User: The target is the UvrD-like helicase C-terminal domain-containing protein from Actinomycetes.

Target sequence: MLTHLGRPDGQVEELTRGYRVPAQVIDYAARLLPHITPELRRPASFRHSADALRLTRTTPEETIAATVTACATALAGEGSVGLTAVDGDIPELHRALSGSGFRHTVLGSNGASLQAERLTLTPVSLAKGLEFDIVLVVEPARIARAEHRGLQRLYVALTRAVSNLHVIHAHPLPELREREPATAP

Starting minibinder sequence: SKRAFIREILHIVNVLIRKAETEEDKNMLQAMFEAFKKDLSKAKSEKESEKVKKEWTYFFFYFIASHIF

Predicted structure:
Amino acid sequence: MLTHLGRPDGQVEELTRGYRVPAQVIDYAARLLPHITPELRRPASFRHSADALRLTRTTPEETIAATVTACATALAGEGSVGLTAVDGDIPELHRALSGSGFRHTVLGSNGASLQAERLTLTPVSLAKGLEFDIVLVVEPARIARAEHRGLQRLYVALTRAVSNLHVIHAHPLPELREREPATAP
Amino acid sequence: SKRAFIREILHIVNVLIRKAETEEDKNMLQAMFEAFKKDLSKAKSEKESEKVKKEWTYFFFYFIASHIF
Repeated sequence: MLTHLGRPDGQVEELTRGYRVPAQVIDYAARLLPHITPELRRPASFRHSADALRLTRTTPEETIAATVTACATALAGEGSVGLTAVDGDIPELHRALSGSGFRHTVLGSNGASLQAERLTLTPVSLAKGLEFDIVLVVEPARIARAEHRGLQRLYVALTRAVSNLHVIHAHPLPELREREPATAP
Repeated sequence: SKRAFIREILHIVNVLIRKAETEEDKNMLQAMFEAFKKDLSKAKSEKESEKVKKEWTYFFFYFIASHIF
């Protein structure tokens, strides 16, 4: 936005007014940054303490059921809900949501861009630029491992939440693990 | 101190400028850094300073997801 001739104050103010991701969600996602870009370190001066983040640990066999339960919980509230998973898992999630009676849009399918339904099933590759009041991310480890830029995809997906982020995981992802206070080599 | 923190943010901004793919994003990062310094210089108490530092830190990290990645 800033050009050699521009007025940056108004453009920066417009951009900052649009920022709505909870600090706790950003703080959580920022754990990925040193693993994506080693030169980019999170300042250590801030901690999270809000109710914007929920983590659900499950087993591989129970992941779909846990996800359906999480969708029901999210839909019991208000606002838009985005369910994000690695692209390859979308068909199975679509079948499970349909089988459980959830009305939803599958982003990237015919007509999906209208977002008529509160619940949008989102392939991680299409998450950039979207936002939802509540975001559910299923199996971040599968997102991270699916491609070379998987951690970047995951960072984008985790930061689509305006109010709440719920992560459902069965497989470990060390890059998202809270580090010990001592500095890692 | 305010100076030490400004140096930390400048480092982040320089990394992001190198990764930004458009001149528009690079110019926005420069403008954001100047706005951050202005806001921090106006903080009159430690509480105000910490609020400014926190808000701008998270705003830069949000910018990564929206414009860099």

Reply: All structures and changes in binding discussed here are computed predictions, with no measurement to confirm them.

User: What does p.Tyr62Gly do? The binder's Tyr62, in helix 3, rests against the target's Tyr19 and Val21.

Reply: This design is inferior by the score, so the starting sequence remains the baseline. Glycine only grazes the target's Tyr19 and Ile26, and the binder's Met28 and Met32 lose touch with target Val12. A new hydrogen bond from binder His67 to target Tyr19 does not compensate. Removing the ring probably leaves a gap, and glycine also tends to destabilize helices.

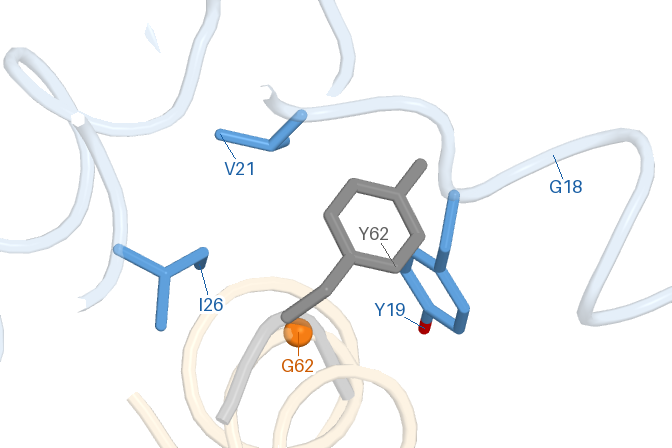
Close-up of p.Tyr62Gly near target Tyr19, Val21 and Ile26, with the old side chain gray, the new one orange and target residues blue. These views use one predicted model apiece and draw its polar contacts as dashes; the discussion ignores those that don't recur across predictions.

User: What about p.Ser66Asn? This helix 3 serine makes only glancing contact with the target's Lys128 and Arg160.

Reply: By the score it is superior, and it becomes the baseline. Asn66 forms a hydrogen bond with target Arg160, probably because the longer amide reaches a partner that serine hardly can. Elsewhere, binder Trp56 gains contact with target Val12, while the backbone of binder Phe69 loses its hydrogen bond to target Lys128.

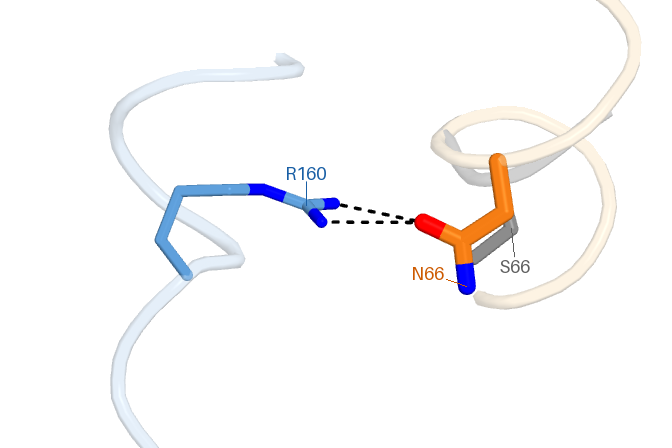
Close-up of p.Ser66Asn with the target's Arg160.

User: How does p.Phe69Leu fare? Phe69, the binder's C-terminal residue, lies against target Leu33, Ile36, Gln152 and Tyr155.

Reply: It is far inferior by the score and is dropped. Leucine keeps the other partners but no longer reaches target Leu33, and binder Tyr58 loses a hydrogen bond to target Asp27. Leucine is hydrophobic too, so the likely difference is the reach and broad face of the aromatic ring.

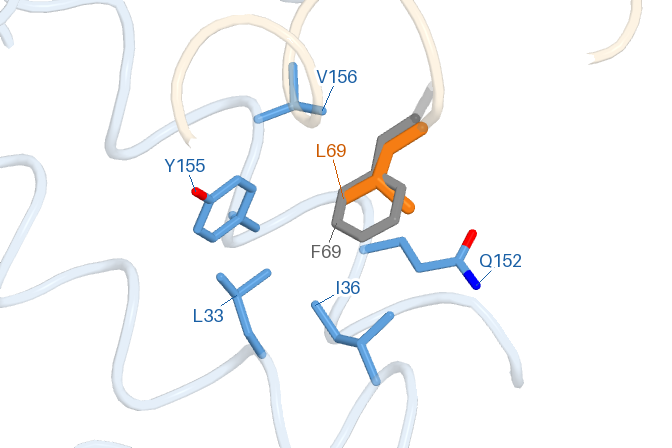
Close-up of p.Phe69Leu among target Leu33, Ile36, Gln152 and Tyr155.

User: And p.Phe61Tyr? In binder helix 3, Phe61 touches target Ile26, Ala30, Leu33 and Arg42, and its backbone hydrogen-bonds to target Tyr155.

Reply: The tyrosine design is superior by the score, so Tyr61 joins Asn66 in the baseline. It keeps all those interactions, while binder Tyr58 loses contact with target Phe46. The contacts do not explain the gain. Possibly the hydroxyl suits the polar edge of the site while the ring preserves the hydrophobic fit.

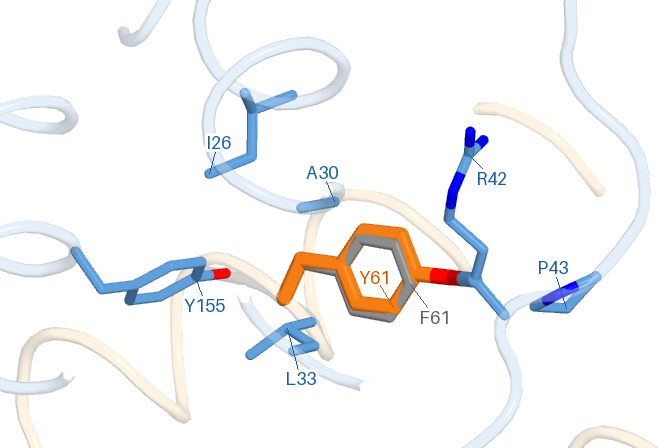
Close-up of p.Phe61Tyr with target Ile26, Ala30, Leu33, Arg42 and Tyr155.

User: What happens with p.Ile17Lys? Ile17, in binder helix 1, has no lasting contact with the target.

Reply: The design is essentially level with the baseline by the score, and the baseline stays. Lysine does not engage the target either, although binder Phe59 picks up contact with target Leu15. A position away from the interface can plausibly accept a charge at little cost.

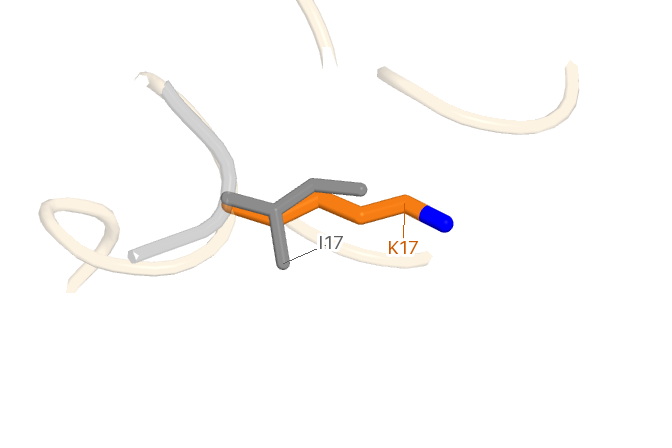
Close-up of p.Ile17Lys, with no target residue near enough to be drawn.

User: How about p.Ile12Tyr, also in helix 1? The isoleucine sits against the target's Leu40 and Pro43.

Reply: The score rates this far inferior, and Ile12 stays. Tyrosine touches the same target residues, but the surroundings shift. Binder Phe5 and Lys53 lose target Phe46, while binder Tyr58 regains it and binder Glu8 meets target Pro43. The ring may be too bulky here, pushing its neighbors out of their preferred fit.

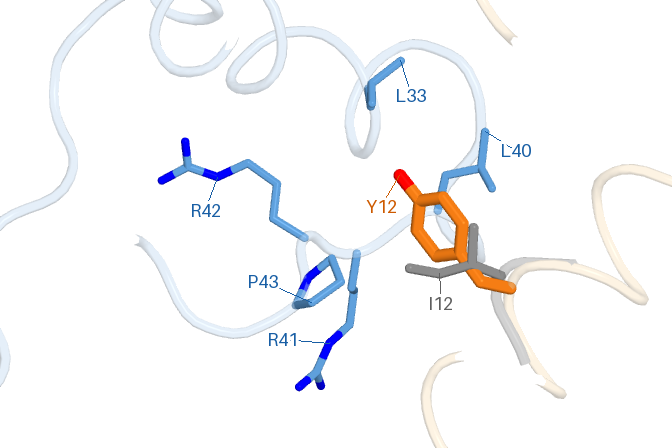
Close-up of p.Ile12Tyr near target Leu33, Leu40 and Pro43.

User: What does p.Phe63Met give? Phe63, in binder helix 3, leans on target Leu15.

Reply: It gives a design that is far inferior by the score, and it is not kept. Methionine hardly reaches target Leu15, and binder Met28 loses target Gln11 and Val12, despite gains elsewhere such as binder Phe59 meeting target Leu15. The rigid ring probably supports this hydrophobic patch in a way a flexible chain cannot.

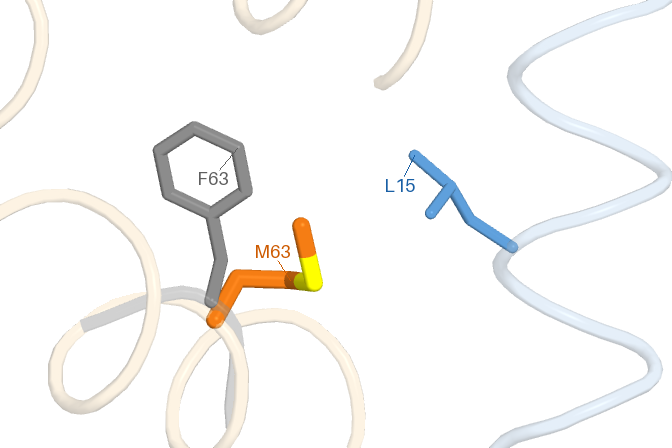
Close-up of p.Phe63Met beside the target's Leu15.

User: What if p.Val15Asn and p.Asn66Tyr come together? Binder Val15, in helix 1, touches target Glu39 and Leu40, and binder Asn66 bonds to target Arg160.

Reply: The pair is far inferior by the score, so neither is retained. Asn15 loses target Leu40, and binder His11 loses its hydrogen bond to the backbone of target Glu39. Tyr66 touches target Val21, Glu131 and Arg160 and hydrogen-bonds to Glu131 and the Thr159 backbone, but binder Tyr62 loses target Val21. Weaker hydrophobic packing at 15 or crowding at 66 could be responsible, and the two cannot be separated.

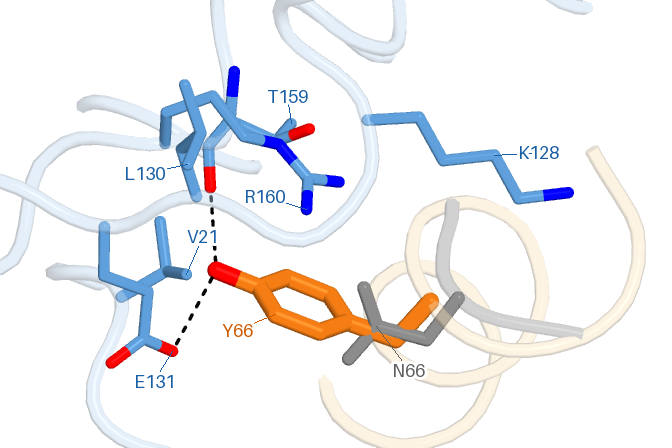
Close-up of p.Asn66Tyr with target Val21, Glu131, Thr159 and Arg160.

User: And p.Asn66Asp, again replacing the amide that hydrogen-bonds to target Arg160?

Reply: Aspartate is inferior by the score, and asparagine stays. Asp66 does form a salt bridge with target Arg160, so the contacts alone do not account for the result. Stripping water from a charged group may cost more than the ion pair returns, which would favor the neutral amide.

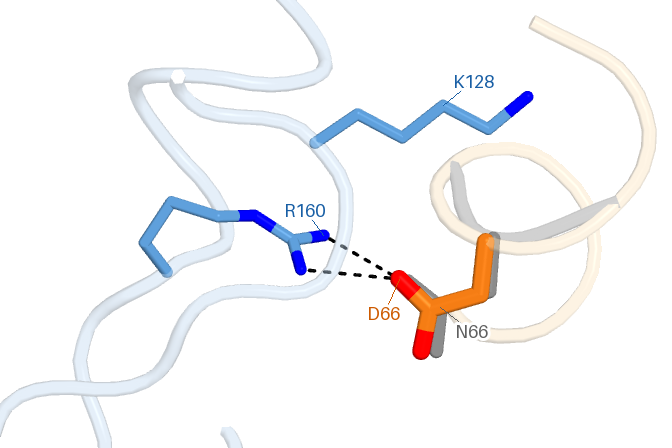
Close-up of p.Asn66Asp with target Lys128 and Arg160.

User: What about p.Thr57Arg? This helix 3 threonine nestles against the target's Pro43 and Phe46.

Reply: By the score this design is far inferior, leaving the baseline unchanged. Arginine trades both partners for target Ala44. Binder Phe5 loses target Phe46, and the hydrogen bonds from binder Lys54 and Tyr58 to target Arg47 and Asp27, respectively, disappear. A long, charged side chain probably cannot fit where the compact threonine sits.

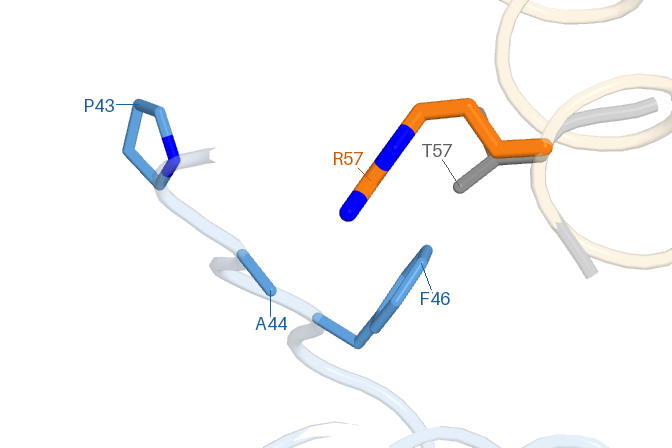
Close-up of p.Thr57Arg near target Pro43, Ala44 and Phe46.

User: How does p.Met28Leu with p.Phe69His perform? Met28, in binder helix 2, touches target Gln11 and Val12, while binder Phe69 lies on target Leu33, Ile36, Gln152 and Tyr155.

Reply: The combination is far inferior by the score and is set aside. Leu28 keeps only target Gln11. His69 gives up all the phenylalanine's packing and makes just a backbone hydrogen bond to target Arg149. A smaller, polar ring seems a poor match for that largely hydrophobic site, though either substitution may contribute.

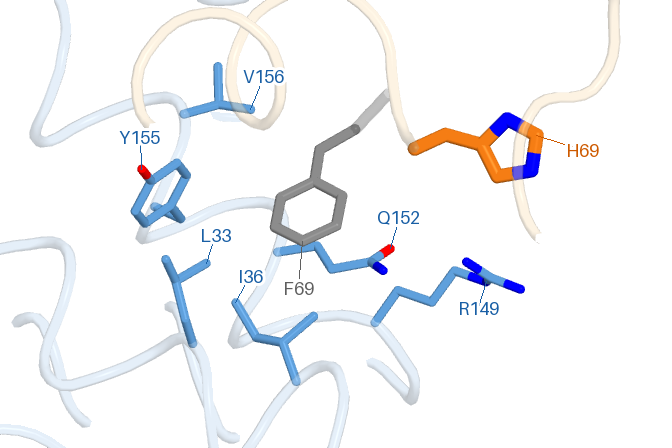
Close-up of p.Phe69His with target Leu33, Ile36, Arg149, Gln152 and Tyr155.

User: What does p.Lys54Glu do? Lys54, in binder helix 3, lies along target Phe46 and hydrogen-bonds to the backbone of target Arg47.

Reply: Reversing the charge makes the design far inferior by the score, so Lys54 remains. Glutamate only brushes those residues, and binder Phe5 and Lys53 also lose target Phe46. Lysine probably fits because its long hydrocarbon stem covers the ring while its amine can donate a hydrogen bond to a backbone carbonyl. Glutamate is shorter and cannot donate that bond.

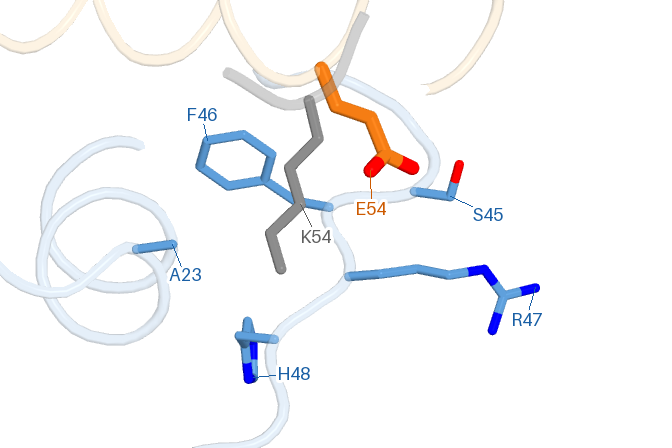
Close-up of p.Lys54Glu with target Phe46, Arg47 and His48.

User: And p.Tyr62Leu with p.Asn66Trp? Binder Tyr62 rests on target Tyr19 and Val21, and binder Asn66 pairs with target Arg160.

Reply: This design is far inferior by the score, and both substitutions are discarded. The predicted placement is too uncertain to assign new contacts. Losing the ring at 62 or adding so much bulk at 66 might disturb the fit, but neither can be singled out.

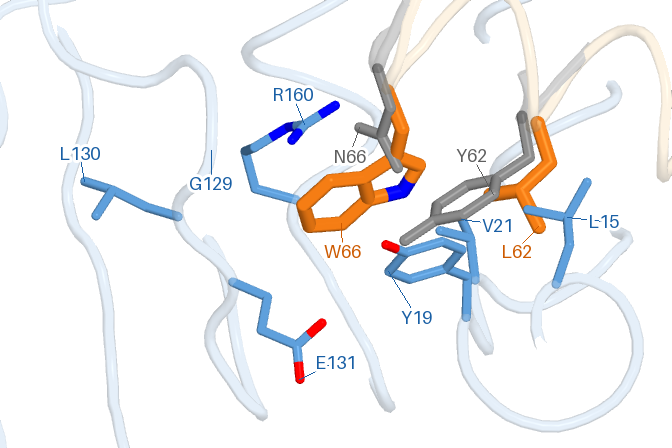
Close-up of p.Tyr62Leu and p.Asn66Trp near target Tyr19, Val21, Glu131 and Arg160.

User: What about p.Ala65Ser? The alanine, in binder helix 3, sits against the target's Tyr155.

Reply: Serine is far inferior by the score, and alanine is retained. Ser65 keeps that contact and adds hydrogen bonds to target Thr159 and Arg160, so the contacts offer no direct explanation. Burying a hydroxyl in a tight spot may be costly, and serine favors a helix less than alanine does.

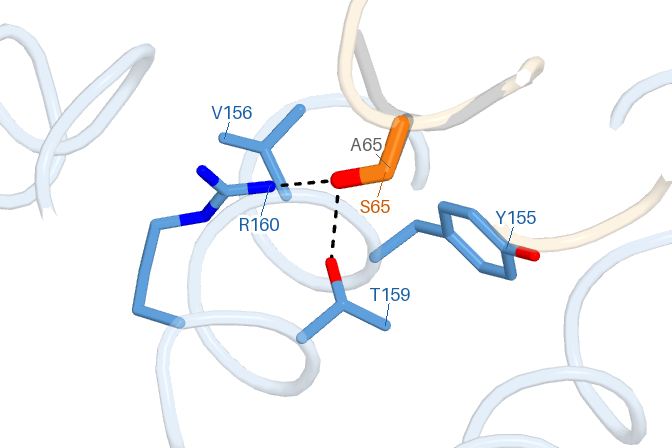
Close-up of p.Ala65Ser with target Tyr155, Val156, Thr159 and Arg160.

User: How does p.Phe5Leu fare? Phe5, in binder helix 1, covers target Pro43 and Phe46.

Reply: It is inferior by the score and is not carried forward. Leucine makes no stable contact with the target. Binder Lys53 also loses target Phe46, and binder Lys54 loses its bond to the backbone of target Arg47. The larger ring likely helps hold this target loop against the binder.

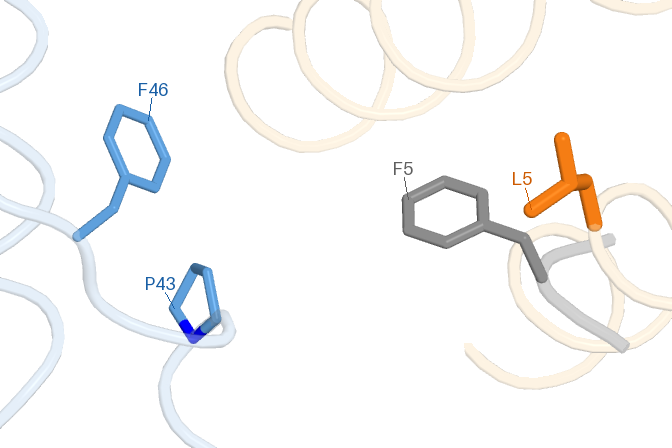
Close-up of p.Phe5Leu beside target Pro43 and Phe46.

User: What happens when p.Ile17Lys is combined with p.Phe59Ala? Binder Ile17 lies off the interface, and Phe59, in binder helix 3, touches target Thr16 and Tyr19.

Reply: Together they are superior by the score, and both enter the baseline. Lys17 still makes no lasting target contact, while Ala59 keeps both of the phenylalanine's partners. Since p.Ile17Lys alone changes little, p.Phe59Ala is the likelier source of the gain, though the two may cooperate. The ring may be more bulk than this spot needs, and alanine suits a helix well.

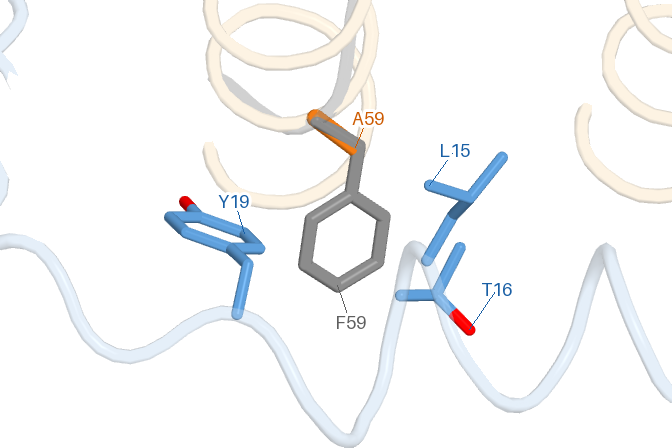
Close-up of p.Phe59Ala with target Leu15, Thr16 and Tyr19.

User: What about p.Glu50Thr with p.Phe69Leu? Glu50, in binder helix 3, skims target Phe46, and binder Phe69 lies against target Leu33, Ile36, Gln152 and Tyr155.

Reply: Against the new baseline, the pair is inferior by the score and is dropped. Thr50 likewise only skims target Phe46. Leu69 makes a backbone hydrogen bond to target Lys128 but again misses target Leu33. That echoes the earlier p.Phe69Leu design and suggests the lost ring matters, while the threonine's own effect is unknown.

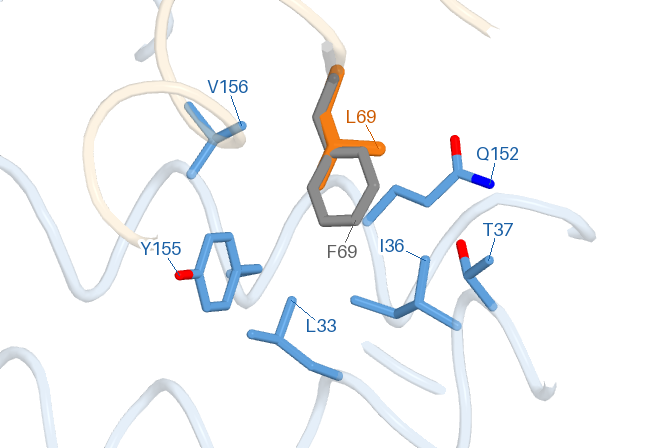
Close-up of p.Phe69Leu with target Leu33, Ile36, Gln152 and Tyr155.

User: Which design is best overall?

Reply: The best carries p.Ile17Lys, p.Phe59Ala, p.Phe61Tyr and p.Ser66Asn. It is far superior to the start by the score, and its interface is predicted with confidence.

Its sequence is: SKRAFIREILHIVNVLKRKAETEEDKNMLQAMFEAFKKDLSKAKSEKESEKVKKEWTYAFYYFIANHIF

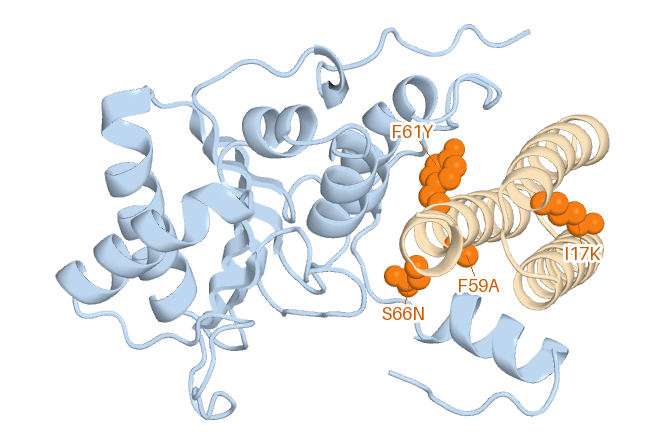
The whole final complex, with the target pale blue, the binder pale orange and side chains that differ from the start as orange spheres.

User: What does this target want from a binder?

Reply: The predictions favor an interface carried mainly by binder helix 3 and the C-terminus, with aromatic rings at specific places. Tyr61 lies against target Ile26, Ala30 and Leu33, Tyr62 against target Tyr19 and Val21, Phe63 against target Leu15, and Phe69 against target Leu33, Ile36, Gln152 and Tyr155. Binder Tyr58 also makes extensive contacts, although no substitution tests it.

Around the target loop containing Leu40 and Phe46, they favor the binder's aromatic Phe5, compact Ile12 and Thr57, and long, positive Lys54. Alanine suits binder position 65 and apparently 59, while a neutral amide at 66 suits target Arg160.

They disfavor shrinking the rings at binder positions 5, 62, 63 and 69, adding bulk at 12 or 57, and placing acids at 54 or 66. Extra polar contacts are no guarantee of stronger predicted binding, as Ser65 and Asp66 show.